Mutating a nanobody against a C. elegans transthyretin-related domain

A strand tyrosine, offering both an aromatic face and a hydrogen-bonding hydroxyl, stood out at this site on the target, a TransThyretin-Related family domain from Caenorhabditis elegans. Just beyond it ran a loop mixing aspartates with hydrophobic residues.

Target sequence: MTSWTFNFSTFAFLLILPITEGTTKFEFHGQLFCEKDNFNYQITIYEDDIYIDDKISHLPSVLSSSPHLYSATAIDNWDGFWNNFYDLYMIVTHNCTSNGKNKILTVSLGQYPVKDGDISSERNIFVNNAGIDTGDVIA

Starting nanobody: DVQLQASGGGSVQAGGSLRLSCVASQNLSYFPVLGWYRQVPGSQRERVALILQDEIKYAGSVEGRFTISRDNAKNSIYLQMNNLKPEDSAVYYCRARRLDPYWGQGTQVTVSS

Every structure and outcome here was computed, with no binding measurement behind it. Numbering runs sequentially along each chain, without an antibody scheme.

That tyrosine, target Y46, initially met the binder's CDR3. The framework lay against target loop D48 to D53, CDR2 reached target Y89 and T106, and CDR1 rested on target I132 and D133. Each candidate was built from the baseline, the best design so far, and compared with it.

1. F31I in CDR1 ranked lower than the starting design. Binder F31 had only grazed target I132, yet the mutant could not be placed reliably on the target. So marginal a contact hardly explains the loss; the ring may have helped shape CDR1.

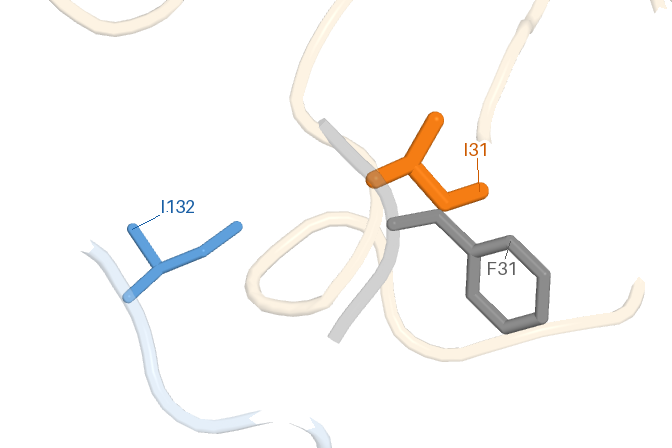
F31I beside target I132, with the old side chain gray, the new one orange and the target blue. In every panel, a dashed line is a polar contact in that particular model; the description keeps to bonds found in a majority of the models.

2. Y30M+L52F+L99Q+D100E was predicted to impair binding severely. In the baseline, binder Y30 lay against target D133 and L52 against target Y89 and T106. In CDR3, L99 touched target I91 and hydrogen-bonded through its backbone to target Y46, while D100 paired with target K55. No dependable complex emerged, and the blame could not be divided.

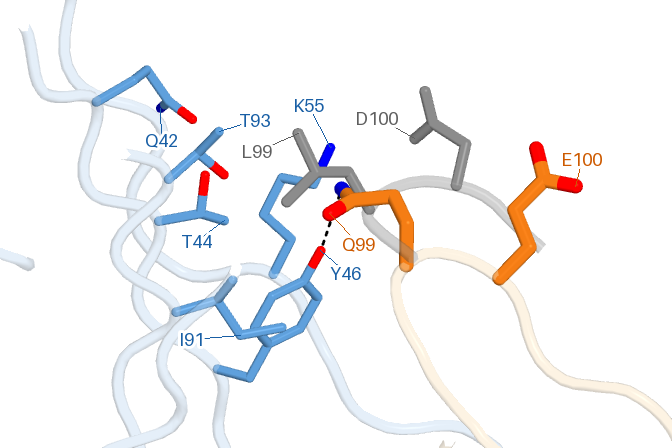
L99Q+D100E with target Q42, T44, Y46, K55, I91 and T93.

3. Y30K+F31W+P32L+R97Y ranked far lower. It rewrote the CDR1 stretch facing target I132 and D133, and removed a CDR3 arginine that had leaned on target Y46, hydrogen-bonded to Y89 and formed a salt bridge with D53. The binding geometry became uncertain, with no single culprit identifiable.

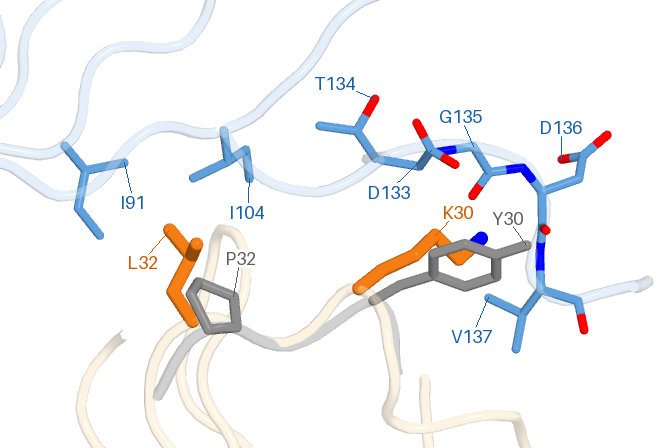
Y30K+P32L, overlaid on the earlier pose, with target I91, I104 and D133 through V137.

4. N27V was predicted to be harmless, ranking about level with the baseline. Neither asparagine nor valine at this CDR1 position kept a steady hold on the target, which probably explains the indifference. The mutation was not kept.

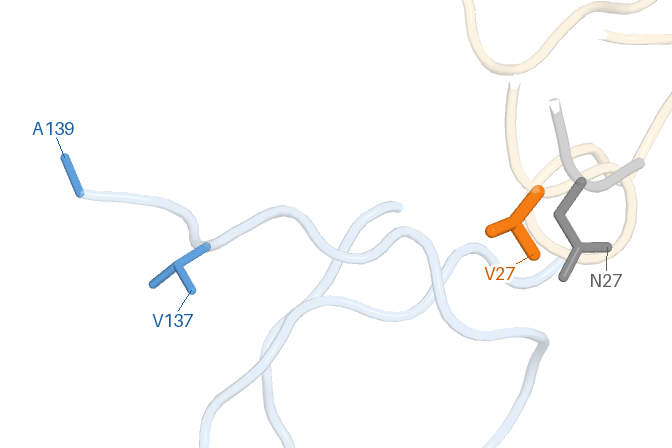
N27V with target V137 and A139.

5. L99K in CDR3 was predicted to be very damaging. The leucine had rested on target I91, its backbone bonded to target Y46, whereas the lysine variant found no convincing placement. A charged amine was probably a poor match for this hydrophobic spot on the strands.

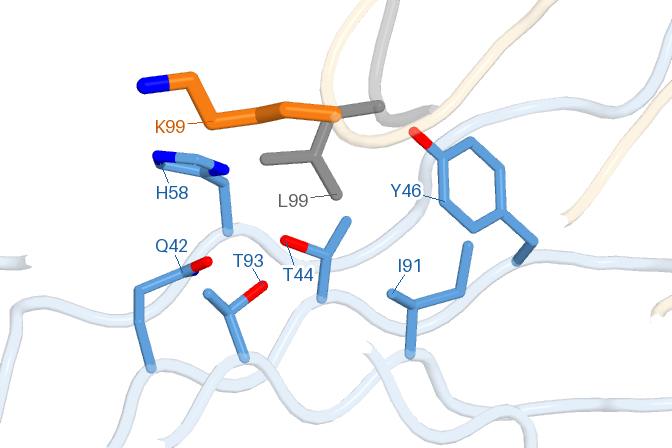
L99K with target Q42, T44, Y46, H58, I91 and T93.

6. L99I ranked higher and became the baseline. Isoleucine kept both the backbone hydrogen bond to target Y46 and the packing against I91, so the contacts did not explain the gain. Its branching close to the backbone may have steadied CDR3 while preserving a hydrophobic surface.

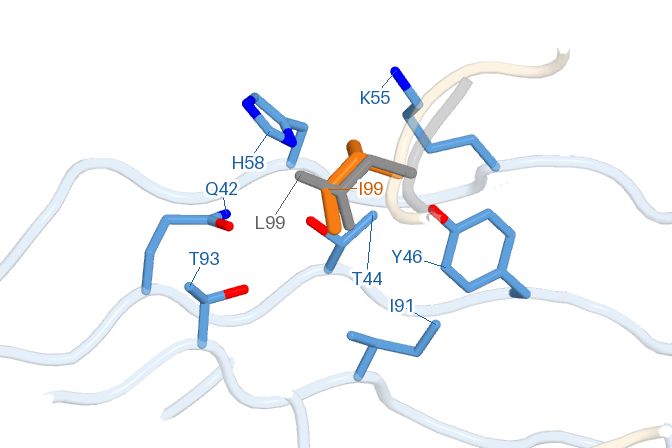
L99I with target Q42, T44, Y46, K55, H58, I91 and T93.

7. V33I+L52N+R97M+R98K was expected to enhance affinity, and all four mutations were carried forward. In CDR1, V33 had only brushed target I91, while the larger I33 settled against target Y89 and T106. Binder L52 had covered that same pair; N52 instead hydrogen-bonded to T106. In CDR3, M97 still lay on target Y46 but gave up arginine's hydrogen bonds to target Y46 and Y89 and its salt bridge with D53. Binder position 98 traded packing on target I104 for a salt bridge with D136 and a hydrogen bond to the T134 backbone. Elsewhere, binder P32 gained packing on target T106 as Q53 lost it, and binder I99 eased off target I91. This candidate alone could not apportion the credit.

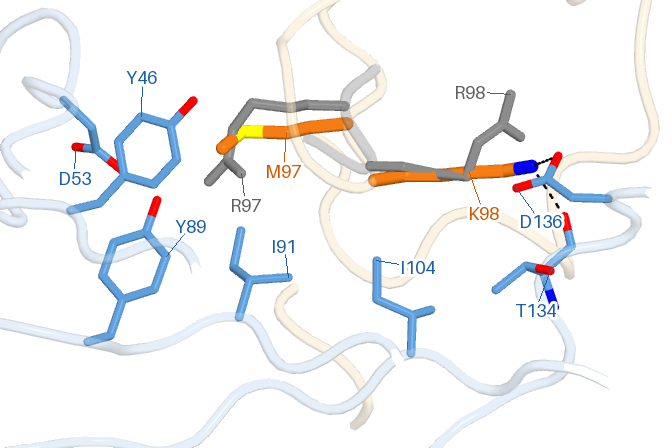
R97M+R98K with target Y46, D53, Y89, I91, I104, T134 and D136.

8. Y30G left the ranking essentially unchanged and was not adopted. The CDR1 tyrosine had spread across target D133, T134 and G135, whereas glycine only skimmed that region, and binder K98 picked up a hydrogen bond to target T134. Either the ring contributed little or the new bond offset its loss.

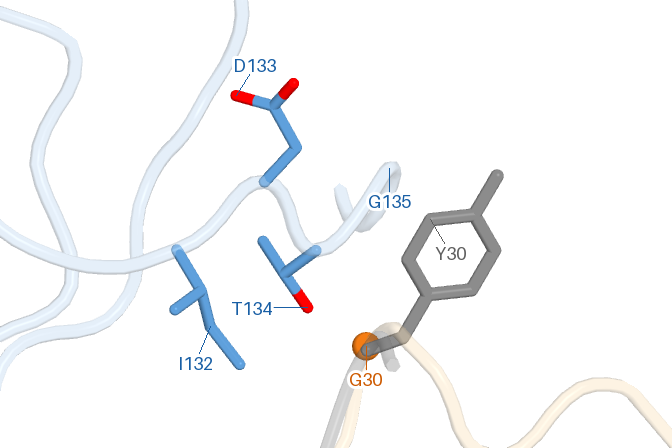
Y30G with target I132, D133, T134 and G135.

9. N52A in CDR2 was expected to reduce affinity sharply. Alanine could not reproduce the asparagine's hydrogen bond to target T106, which also lost a hydrogen bond from binder Q53 and packing from P32. Binder K57 switched its salt bridge from target D48 to D87, and binder R47 also paired with D87. The amide had apparently helped hold its neighbors around the threonine.

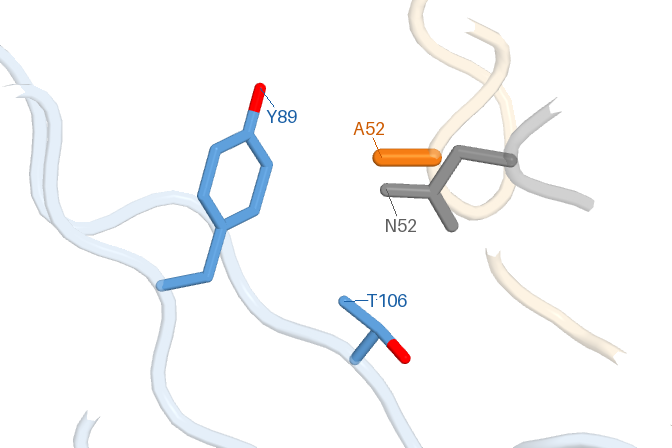
N52A with target Y89 and T106.

10. L50V was predicted to improve binding and joined the baseline. Neither side chain at this CDR2 position made steady contact with the target, but binder Q53 regained its packing against target T106. The effect was presumably indirect, perhaps because the smaller valine let CDR2 settle differently.

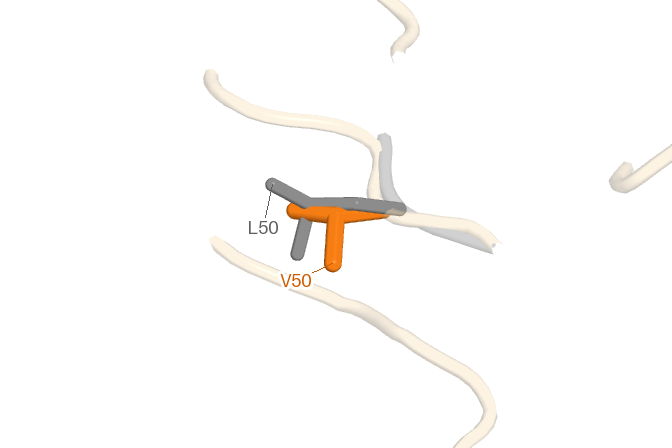
L50V, with no target residue near enough to draw.

11. R95D ranked lower. This CDR3 arginine had formed a salt bridge with target D53, and the aspartate found no stable partner. Binder R47 took up a bridge to D53, while binder Q53 lost its packing on target T106. Reversing the charge probably suited the acidic loop poorly.

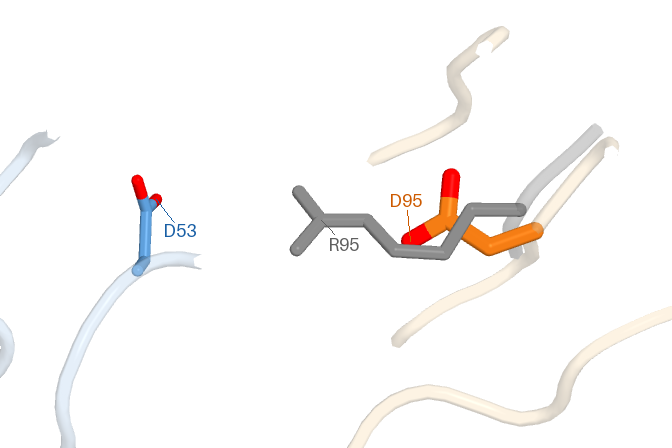
R95D with target D53.

12. P101Y in CDR3 was predicted to be harmful. Proline had scarcely reached target Y46, while tyrosine packed against both Y46 and I52, and binder M97 gained contact with target Y89. However, framework residues Y37 and R45 lost their hold on target I52. The new ring seemed to displace existing packing, and losing proline may also have loosened the loop.

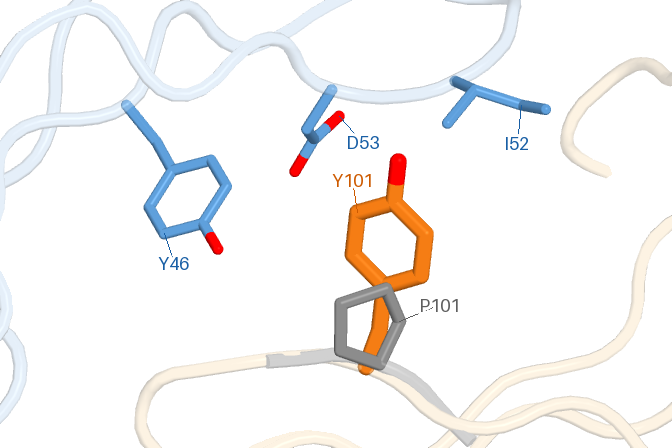
P101Y with target Y46, I52 and D53.

13. R95H ranked far below the baseline. Histidine, shorter than arginine and mostly uncharged, lost the salt bridge to target D53 and made no lasting contact of its own. Binder R47 did not step in as it had with aspartate, which might explain why this seemingly milder mutation cost more.

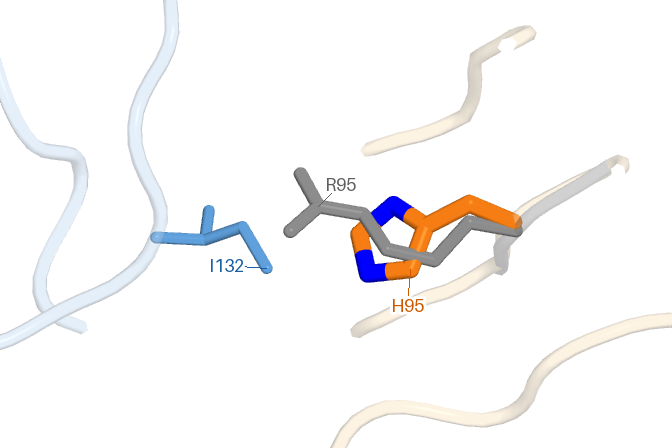
R95H, with the old binder overlaid on the new pose and target I132 drawn.

14. S29A+Y30T+F31L+D100S was predicted to impair binding greatly. The CDR1 residues had faced the target loop from I132 to G135, and binder D100 had paired with target K55; the mutant had no reliable docking geometry. Since Y30G had been tolerated, losing the F31 ring or the D100 charge seemed likelier causes, though neither was isolated here.

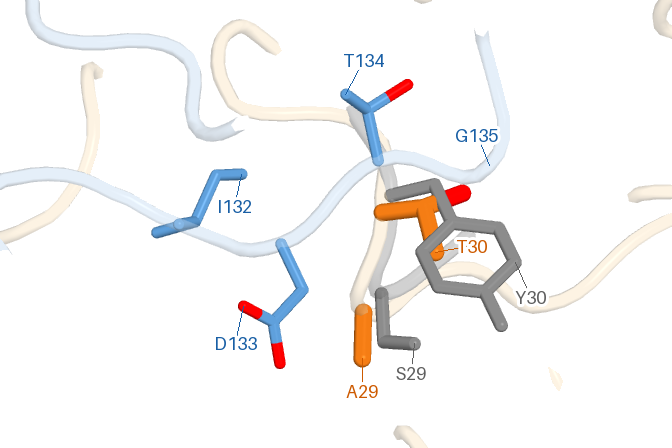
S29A+Y30T with target I132, D133, T134 and G135.

15. M97R, restoring the original CDR3 residue, ranked far lower. Arginine kept the packing on target Y46 and recovered its hydrogen bonds to Y46 and Y89 and its salt bridge with D53, while binder I99 again touched target I91. The contacts therefore did not explain the drop. Perhaps stripping water from a charged group between tyrosines cost more than those bonds repaid.

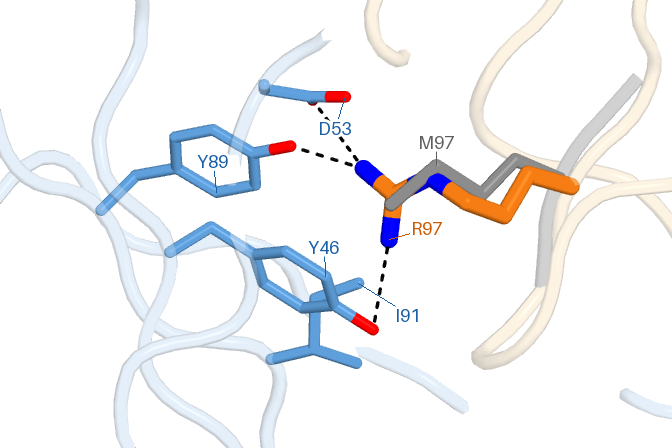
M97R with target Y46, D53, Y89 and I91.

The best design was candidate 10, carrying V33I+L50V+L52N+R97M+R98K+L99I. It ranked far higher than the start, and its interface was predicted with confidence.

Final nanobody: DVQLQASGGGSVQAGGSLRLSCVASQNLSYFPILGWYRQVPGSQRERVAVINQDEIKYAGSVEGRFTISRDNAKNSIYLQMNNLKPEDSAVYYCRAMKIDPYWGQGTQVTVSS

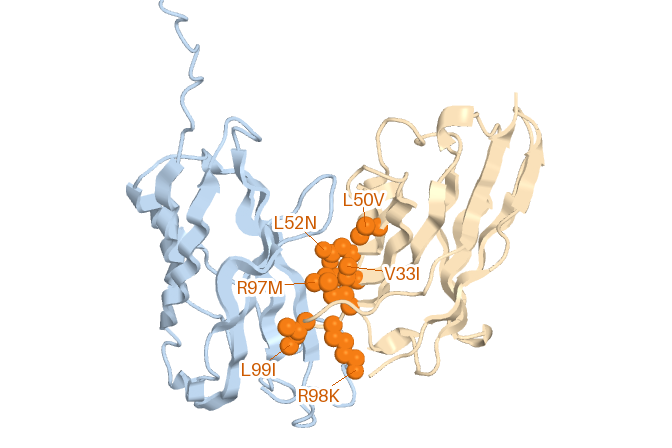
The final complex, with the target pale blue, the binder pale orange and side chains differing from the start as orange spheres.

Against this target, the predictions favored hydrophobic side chains where CDR3 met the strands: methionine at binder position 97 against target Y46, and isoleucine at 99, resting on target T44 with its backbone bonded to Y46. They also favored specific polar partners, namely asparagine at binder position 52 for target T106 and arginine at 95 for target D53. Valine at 50 and phenylalanine at 31 were preferred despite little or no direct contact.

The best model also placed binder I33 against target Y89 and T106, and paired binder K98 and D100 with target D136 and K55 respectively, although these positions were never mutated alone. Binder Y37, R45 and W103 gathered around target I52, while binder R47 and K57 bridged to target D48.

The predictions argued against positive charge at binder positions 97 and 99, removing it at 95, trimming 52 to alanine, and putting a bulky ring at 101. Added contacts alone were a poor guide to which design would rank higher.